# Designing a nanobody against a Leptospirillum DUF1841 protein

The target is a DUF1841 domain-containing protein from Leptospirillum.

Target sequence: MNLFDRENQWRFSSIAQRKKVGPLEGEDQSIAELMDLHPELEPFWALGEGSASPQEVDGGIVNPFVHLMFHLQVQNQIEKEYPPEVKMAFLRLVEQGLSDHDALHAIIGVFADIAFRATRRAQTFDETEYVSSLSRLTVG

Starting nanobody, numbered sequentially along the chain: EVQLVESGGGLVQAGGSLRLSCAASGSGVRLDNVGWYRQAPGKQRVVVASIFSSGRTIYSNSVKGRFTISRDNAKNTVYLQMNSLKPEDTAVYYCWLDDDLLGFYWGQGTQVTVSS

The two are predicted to dock like this:
């Protein structure tokens, strides 16, 4: 999926508007719930096309839709318990004192780093590295 | 445009200490979720430490107890205090920012070399 596609940007803007009127269905509802967890992004969804311009700079990617999609992917991994190590890491980090939101961000950081490297190298996502990296995290 | 500039790297003997700094600049940048990653020669980049908007922190178990991450929001700067350094800590250290509005950012890195 091309997260910088203008069609995807309009989908997210549509979801942001429709969630204010009533419940959505399927993946759209999951996206709406993620948007509600990130209220700081609400003005961005209203801009739609203004948020669609991808920027790739040294050291990063500038696009909140990419950030939201990584949230969705990690939450799906936890919900489906696949890989099971993701839910295990989430529960362990929360047990050790992180809020749910902070535990998700800890996992998203590992996931995003590996995903960006795989994409830049035209390689498949390294699940072994992912689950190994998660096992090494501990709350300080 | 968000920029992350790392500093404080260098050569140090095993058992020594270094303090890394990462200064963030750019319109609208916030240090809500920031951290440090490192890449040793010939290896993949791995997480070292992160600090979240709540002020809570995580560490790789290989550095917990030796490294401390902290943040000064007034200066838009995150720090990594590295104590009891070992040769296996030799790596390029990258600052990383997960800004919910602006996206993910990495700095250019600062070299840390720990001699035996």
């Amino acid at each position: 999926m091309n997260l910088f596609d203008r069609e995807n940007q309009w989908r997210f803007s549509s979801i942001a508007q429709r969630k204010k009127v009533g419940p959505l269905e399927g993946e759209d509802q999951s996206i709406a719930e993620l948007m509600d967890l990130h209220p700081e992004l609400e003005p961005f969804w209203a801009l739609g096309e203004g948020s669609a311009s991808p920027q790739e700079v040294d050291g990063g990617i500038v696009n909140p839709f990419v950030h939201l999609m990584f949230h969705l992917q990690v939450q799906n991994q936890i919900e489906k318990e696949y890989p099971p190590e993701v839910k295990m890491a989430f529960l362990r980090l929360v047990e050790q004192g992180l809020s749910d939101h902070d535990a998700l961000h800890a996992i998203i950081g590992v996931f995003a780093d590996i995903a960006f490297r795989a994409t830049r190298r035209a390689q498949t996502f390294d699940e072994t590295e992912y689950v190994s990296s998660l096992s090494r995290l501990t709350v300080g | 445009e968000v920029q992350l500039v790392e500093s404080g790297g260098g050569l140090v003997q095993a058992g020594g200490s270094l303090r890394l700094s990462c200064a963030a600049s750019g319109s609208g940048v916030r240090l809500d979720n920031v951290g440090w990653y490192r890449q040793a020669p010939g290896k993949q980049r791995v997480v070292v430490a992160s600090i979240f908007s709540s002020g809570r922190t995580i560490y790789s178990n290989s550095v917990k107890g030796r490294f401390t991450i902290s943040r000064d929001n007034a200066k838009n700067t995150v720090y990594l205090q590295m104590n009891s350094l070992k040769p296996e800590d030799t790596a390029v250290y990258y600052c990383w920012l997960d800004d919910d509005l602006l996206g993910f950012y990495w700095g250019q890195g600062t070299q840390v070399t720990v001699s035996s």

All structures and outcomes here are computed predictions, and none has been confirmed by experiment.

## 1. What does p.Phe52Trp do in the binder's CDR2?

The modelled interface deteriorates sharply. Phe52 rests against target Leu98, Asp102, His105 and Ala106, whereas the tryptophan variant cannot be placed reliably. The larger ring may not fit this stretch of helix.

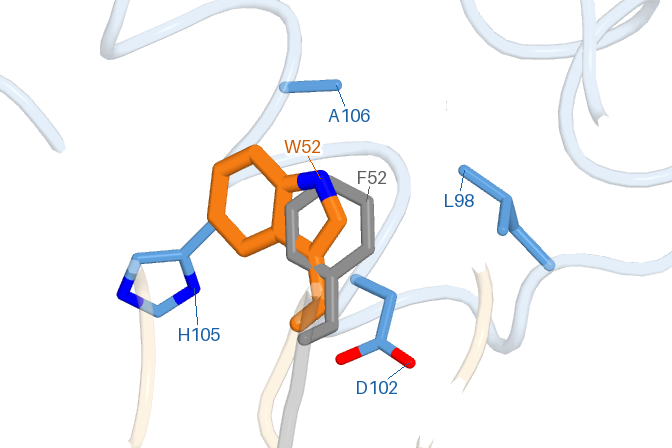
The p.Phe52Trp variant is laid onto the earlier pose, with the old side chain gray, the new one orange and target Leu98, Asp102, His105 and Ala106 blue. These views use one predicted model apiece and draw its polar contacts as dashes; the description keeps to bonds found in a majority of the models.

## 2. How do p.Phe52Glu and p.Ser54His fare together in CDR2?

The pair is predicted to weaken binding greatly, and its pose is uncertain. Glutamate would bring a negative charge near target Asp102, while histidine replaces a serine that hydrogen-bonds to that residue. Either could be responsible.

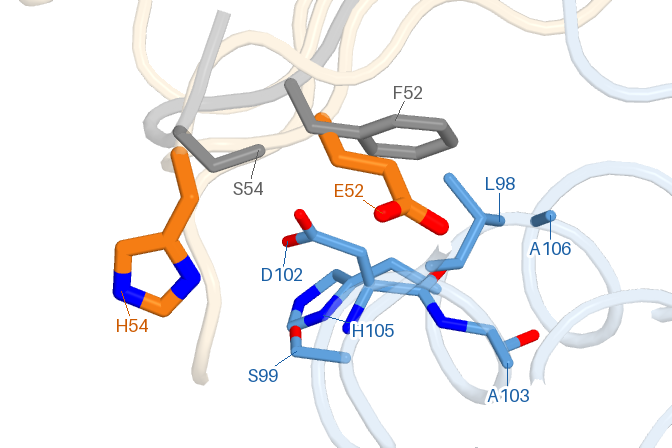
The p.Phe52Glu and p.Ser54His variant is laid onto the earlier pose near target Leu98, Asp102 and His105.

## 3. What follows from p.Phe104Trp in CDR3?

This change is predicted to be deleterious. Binder Phe104 nestles among target His67, Phe70, Ile108, Ala112 and Phe116, and forms a backbone hydrogen bond with Ile61. Tryptophan yields no dependable pose, perhaps because this largely hydrophobic pocket has little spare room.

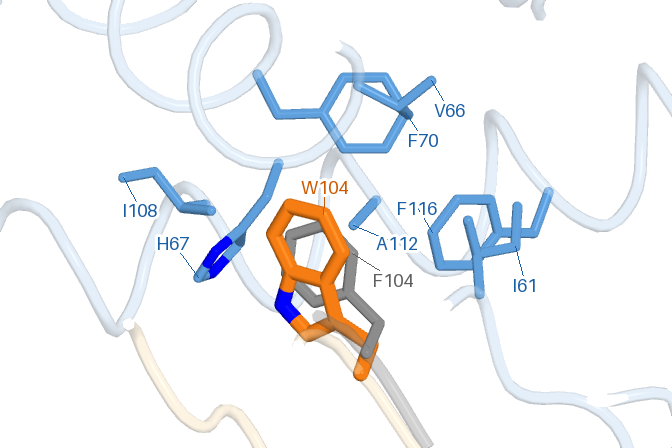
The p.Phe104Trp change is shown among target His67, Phe70, Ile108 and Phe116.

## 4. What about p.Tyr59Phe in CDR2 with p.Gly103Lys in CDR3?

Together they are predicted to diminish binding. Binder Tyr59 touches target Gly140 and bonds backbone to backbone with Thr138, while Gly103 grazes Ile61. Phenylalanine could keep that backbone bond in principle, but the variant's placement is unclear and the two effects cannot be separated.

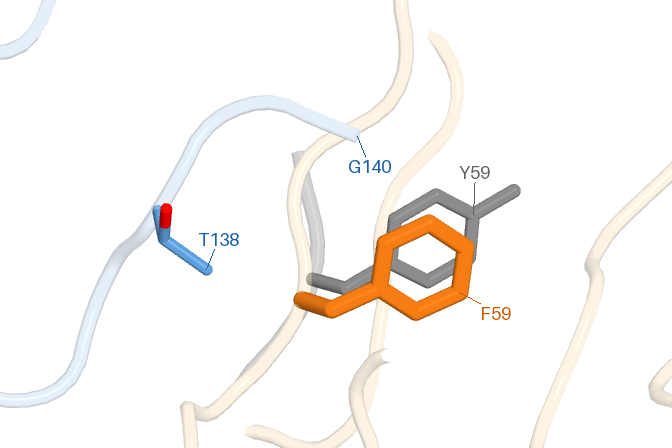
The p.Tyr59Phe change is shown beside target Thr138 and Gly140.

## 5. How does the design respond to p.Asn33Ile in CDR1 with p.Arg56Leu in CDR2?

The modelled interface deteriorates markedly. Binder Asn33 touches target His105, and Arg56 lies along Gly97 and Leu98 while hydrogen-bonding to the Gln96 backbone. Both replacements remove polar groups, but with no trustworthy pose the cause stays open.

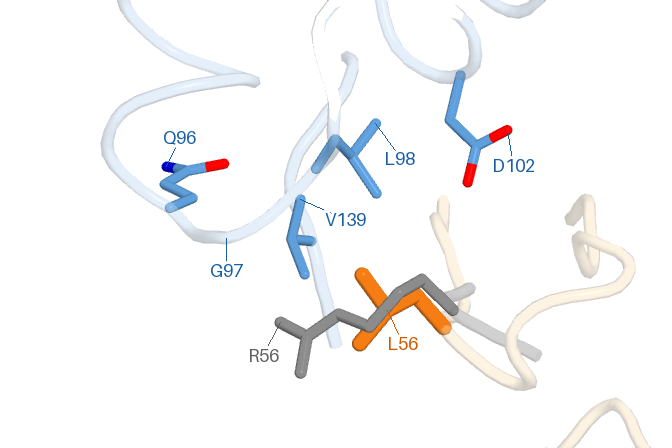
The p.Arg56Leu change is shown near target Gln96, Gly97 and Leu98.

## 6. What does p.Leu101Phe do in CDR3?

It is predicted to be neutral, so the starting design remains the running best. Leucine touches target Phe44, and phenylalanine reaches Glu40 and Leu41 as well. Binder Phe104 and Tyr105 also gain contacts, with target Val62 and Ile61 respectively. More contact does not necessarily make a better design.

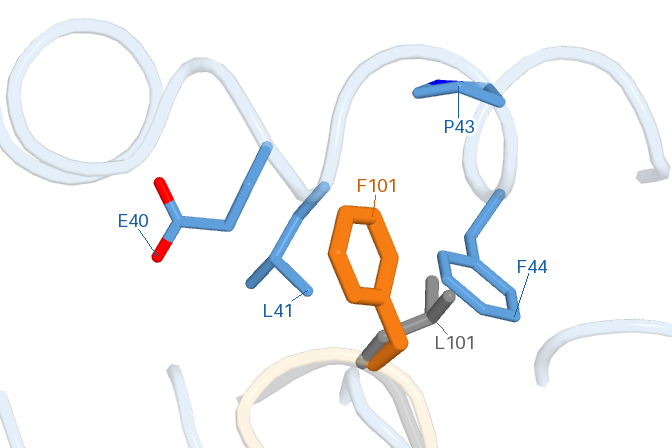
The p.Leu101Phe change is shown with target Glu40, Leu41 and Phe44.

## 7. What happens with p.Phe104Thr in CDR3?

A large loss of binding is predicted, and the model finds no convincing pose. Threonine is probably too small and polar to fill the pocket lined by target Phe70, Ile108 and Phe116. Phenylalanine thus outperforms both a larger and a smaller replacement.

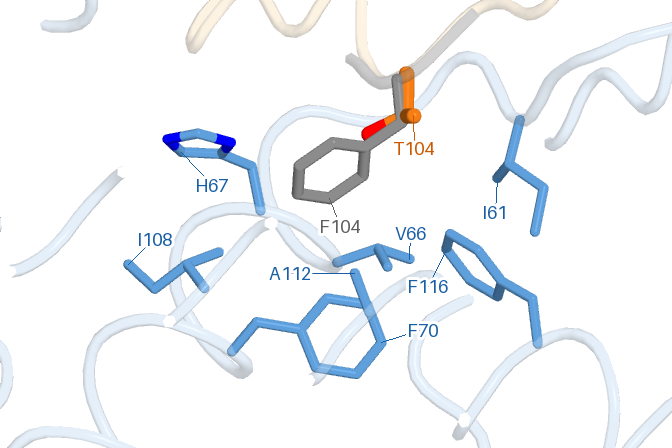
The p.Phe104Thr variant is laid onto the earlier pose among target Phe70, Ile108 and Phe116.

## 8. What is the effect of p.Asp100Tyr in CDR3?

The modelled interface improves, and this variant becomes the running best. Aspartate hydrogen-bonds to target His67 and His105 but sits close to the like-charged Glu40. Tyrosine instead leans against His101 and His105 and hydrogen-bonds to Asp102.

Relief of repulsion and new ring contacts plausibly outweigh the costs: binder Asn33 and Phe52 lose touch with target His105, and Ser54 loses its bond to Asp102.

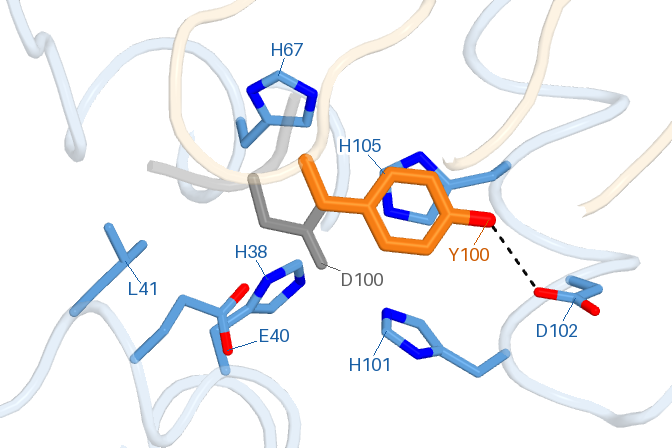
The p.Asp100Tyr change is shown with target Glu40, His67, His101, Asp102 and His105.

## 9. What comes of p.Asn33Gln in CDR1 with p.Leu101Arg in CDR3?

The pair is predicted to strengthen binding, and both join Tyr100 in the running best. Asn33 only skims target His105 and Ala106, whereas the longer glutamine hydrogen-bonds to the His105 backbone. Leu101, by now against target Glu40, Leu41 and Val62, gives way to an arginine along Glu40 and Phe44. Positive charge may suit that acidic neighbor, though neither change is tested alone.

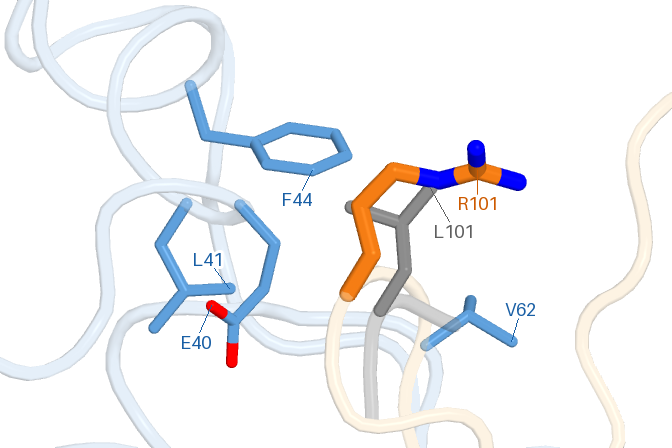
The p.Leu101Arg change is shown with target Glu40, Leu41, Phe44 and Val62.

## 10. How do p.Arg30Met in CDR1 and p.Phe52Val in CDR2 fare?

They are predicted to be strongly deleterious, leaving the pose unresolved. Binder Arg30 only brushes target Glu40, while Phe52 covers Leu98, Asp102 and Ala106. Losing the ring seems the likelier cause, given variant 1's sensitivity at this position, but the lost charge may also matter.

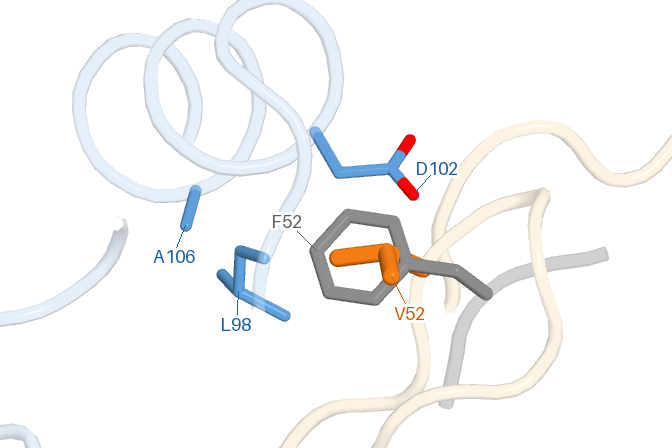
The p.Phe52Val change is shown against target Leu98, Asp102 and Ala106.

## 11. What does p.Gly103Arg do in CDR3?

Binding is predicted to weaken substantially. Glycine makes only glancing contact with target Ile61 and His67. Arg103 adds a backbone hydrogen bond to His67, as does binder Leu102, which also meets Leu41 and Pro64.

However, binder Asp98 loses its bond to target His67, Gln44 its bond to Arg121, and Phe52 its contact with Ala106. The side chain appears to shift the loop at the expense of other interactions.

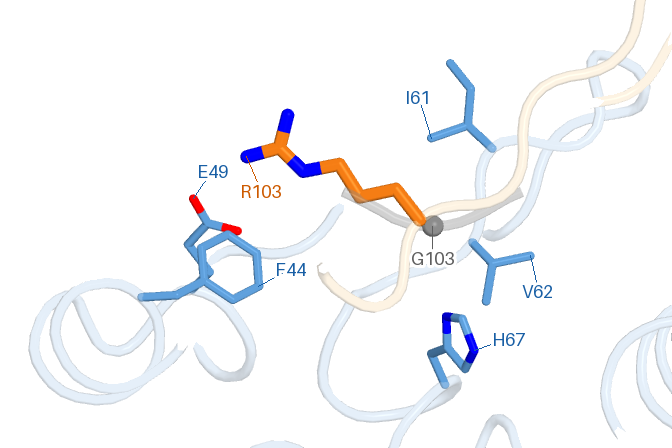
The p.Gly103Arg change is shown near target Ile61, Val62 and His67.

## 12. And p.Gly103Gln at the same position?

The modelled interface deteriorates, though less than with arginine. Glutamine hydrogen-bonds to the target's Ile61 backbone and touches Ile61 and Val62, gains that do not explain the result. The loop may need glycine's backbone freedom, which would also fit the arginine and lysine variants.

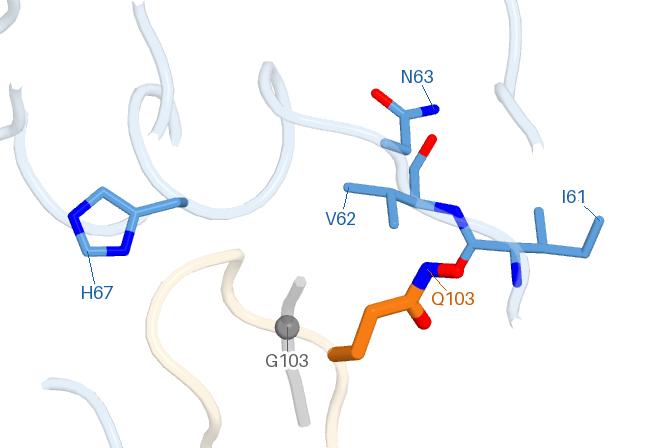
The p.Gly103Gln change is shown beside target Ile61, Val62 and His67.

## 13. What results from p.Arg30Lys in CDR1 with p.Ile58Tyr in CDR2?

This combination is predicted to diminish binding severely, with no reliable placement. Lysine preserves the positive charge near target Glu40. Tyrosine might crowd the hydrophobic patch of Leu98, Leu137 and Val139 that Ile58 occupies, although its effect is not isolated.

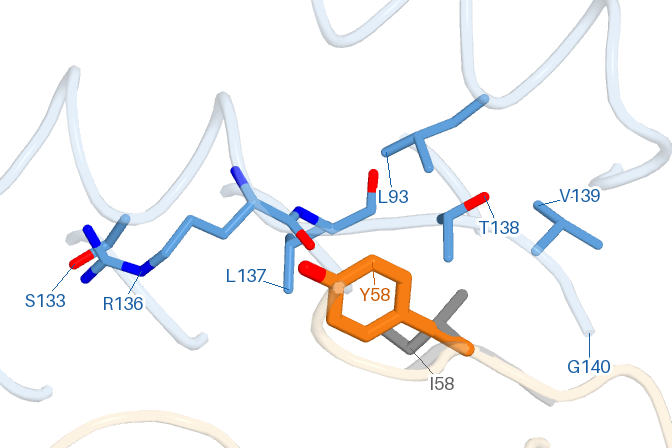
The variant carrying p.Ile58Tyr is laid onto the earlier pose near target Leu137, Thr138 and Val139.

## 14. What does p.Arg56Tyr do in CDR2?

It is predicted to be deleterious. Tyrosine keeps arginine's contacts with target Gly97 and Leu98 but drops the hydrogen bond, which in the running best goes to the Gly97 backbone. Binder Ile58 also loses target Leu98, and Asp98 loses its bond to His67, suggesting that the rigid ring disturbs the wider fit.

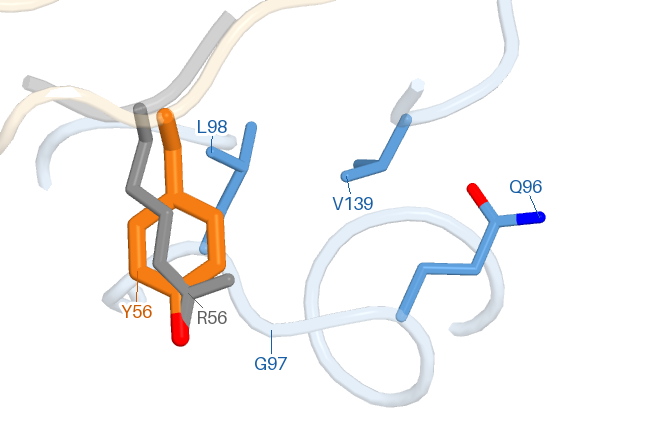
The p.Arg56Tyr change is shown with target Gly97 and Leu98.

## 15. What about p.Ser54Trp in CDR2 with p.Tyr105Pro in CDR3?

The modelled interface deteriorates greatly, and the pose becomes doubtful. Binder Ser54, again hydrogen-bonded to target Asp102, is replaced by a bulky ring. Proline removes the tyrosine that touches target Val62 and constrains the backbone beside Phe104. Either change could account for the loss.

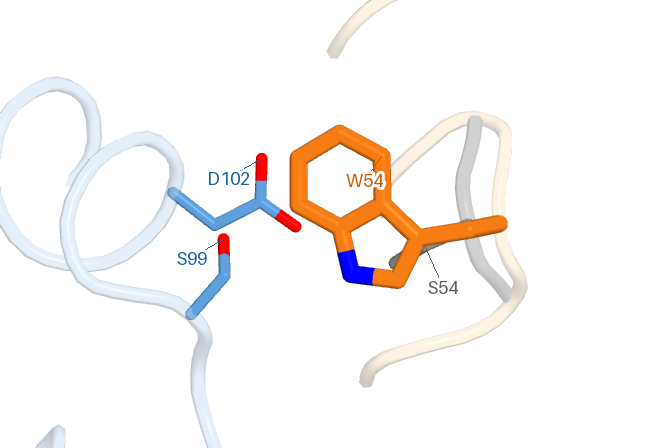
The variant carrying p.Ser54Trp is laid onto the earlier pose beside target Ser99 and Asp102.

## 16. What is the effect of p.Arg56Val in CDR2?

The change is predicted to be neutral and is not kept. Valine retains contact with target Leu98 but gives up arginine's contact and hydrogen bond with Gly97. That bond therefore seems dispensable, and its loss alone is unlikely to explain the tyrosine result.

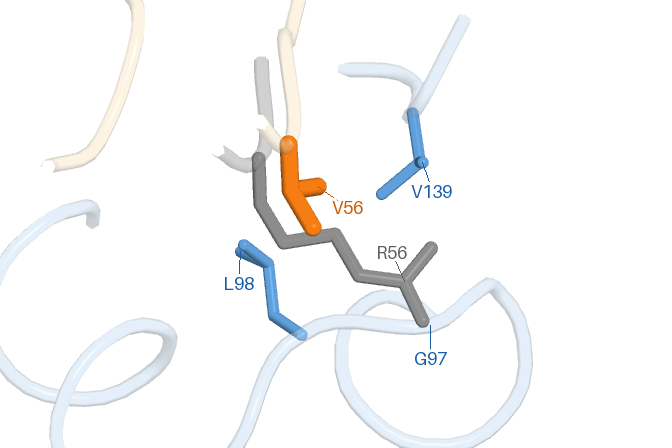
The p.Arg56Val change is shown with target Gly97 and Leu98.

## 17. How does p.Arg56Ser fare in CDR2?

Serine is predicted to boost binding and enters the running best. It gives up arginine's hold on target Gly97 and Leu98, only grazing Leu98 and Asp102. Meanwhile, binder Arg30 settles against target Glu40, and Tyr100 against His67. A small polar residue may let the other loops seat better, though the local contacts do not explain the gain.

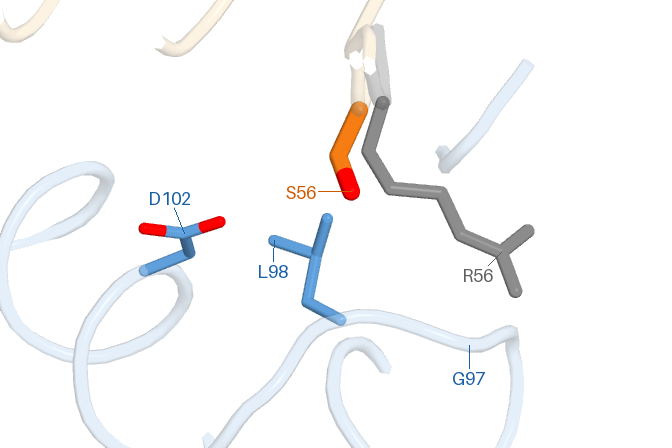
The p.Arg56Ser change is shown near target Gly97, Leu98 and Asp102.

## What this target wants from a binder

The overall best is variant 17, carrying p.Asn33Gln, p.Arg56Ser, p.Asp100Tyr and p.Leu101Arg. Its interface is confidently modelled, and it is predicted to bind far better than the starting design.

Final sequence: EVQLVESGGGLVQAGGSLRLSCAASGSGVRLDQVGWYRQAPGKQRVVVASIFSSGSTIYSNSVKGRFTISRDNAKNTVYLQMNSLKPEDTAVYYCWLDDYRLGFYWGQGTQVTVSS

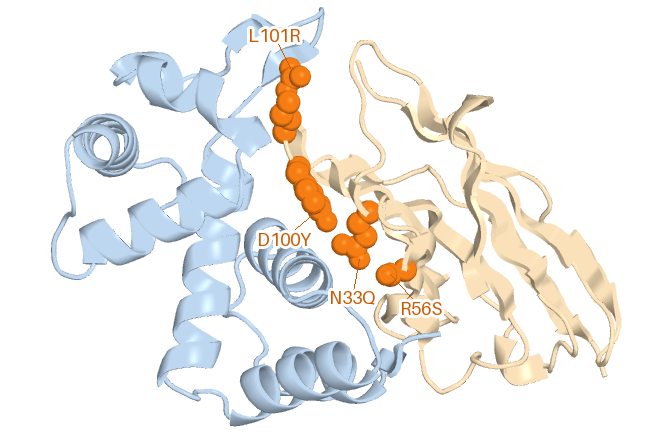
The final complex shows the target in pale blue, the binder in pale orange and the side chains that differ from the start as orange spheres.

The predictions favor two phenylalanine anchors on the binder: Phe104 in the pocket of target Phe70, Ile108, Ala112 and Phe116, and Phe52 against Asp102 and Ala106. They also favor an uncharged aromatic at 100 among the target's histidines, glycine at 103 and a small polar residue at 56. Gln33 and Arg101 are supported as a pair, with glutamine bonding to the target's His105 backbone and arginine forming a salt bridge with Asp58 in the final model.

Binder Ile58 on its hydrophobic patch and Ser54 beside target Asp102 look worth keeping, though neither is changed alone. Further support comes from binder Thr57, Tyr59 and Asn61, whose backbones bond to target Gly140, Thr138 and Arg136, and from framework Tyr37, Arg45 and Trp106 around target Asp113. Of these, only Tyr59 is varied.

The predictions argue against resizing either anchor, placing an acid near target Glu40, and putting a long side chain at binder position 103 or an aromatic ring at 56.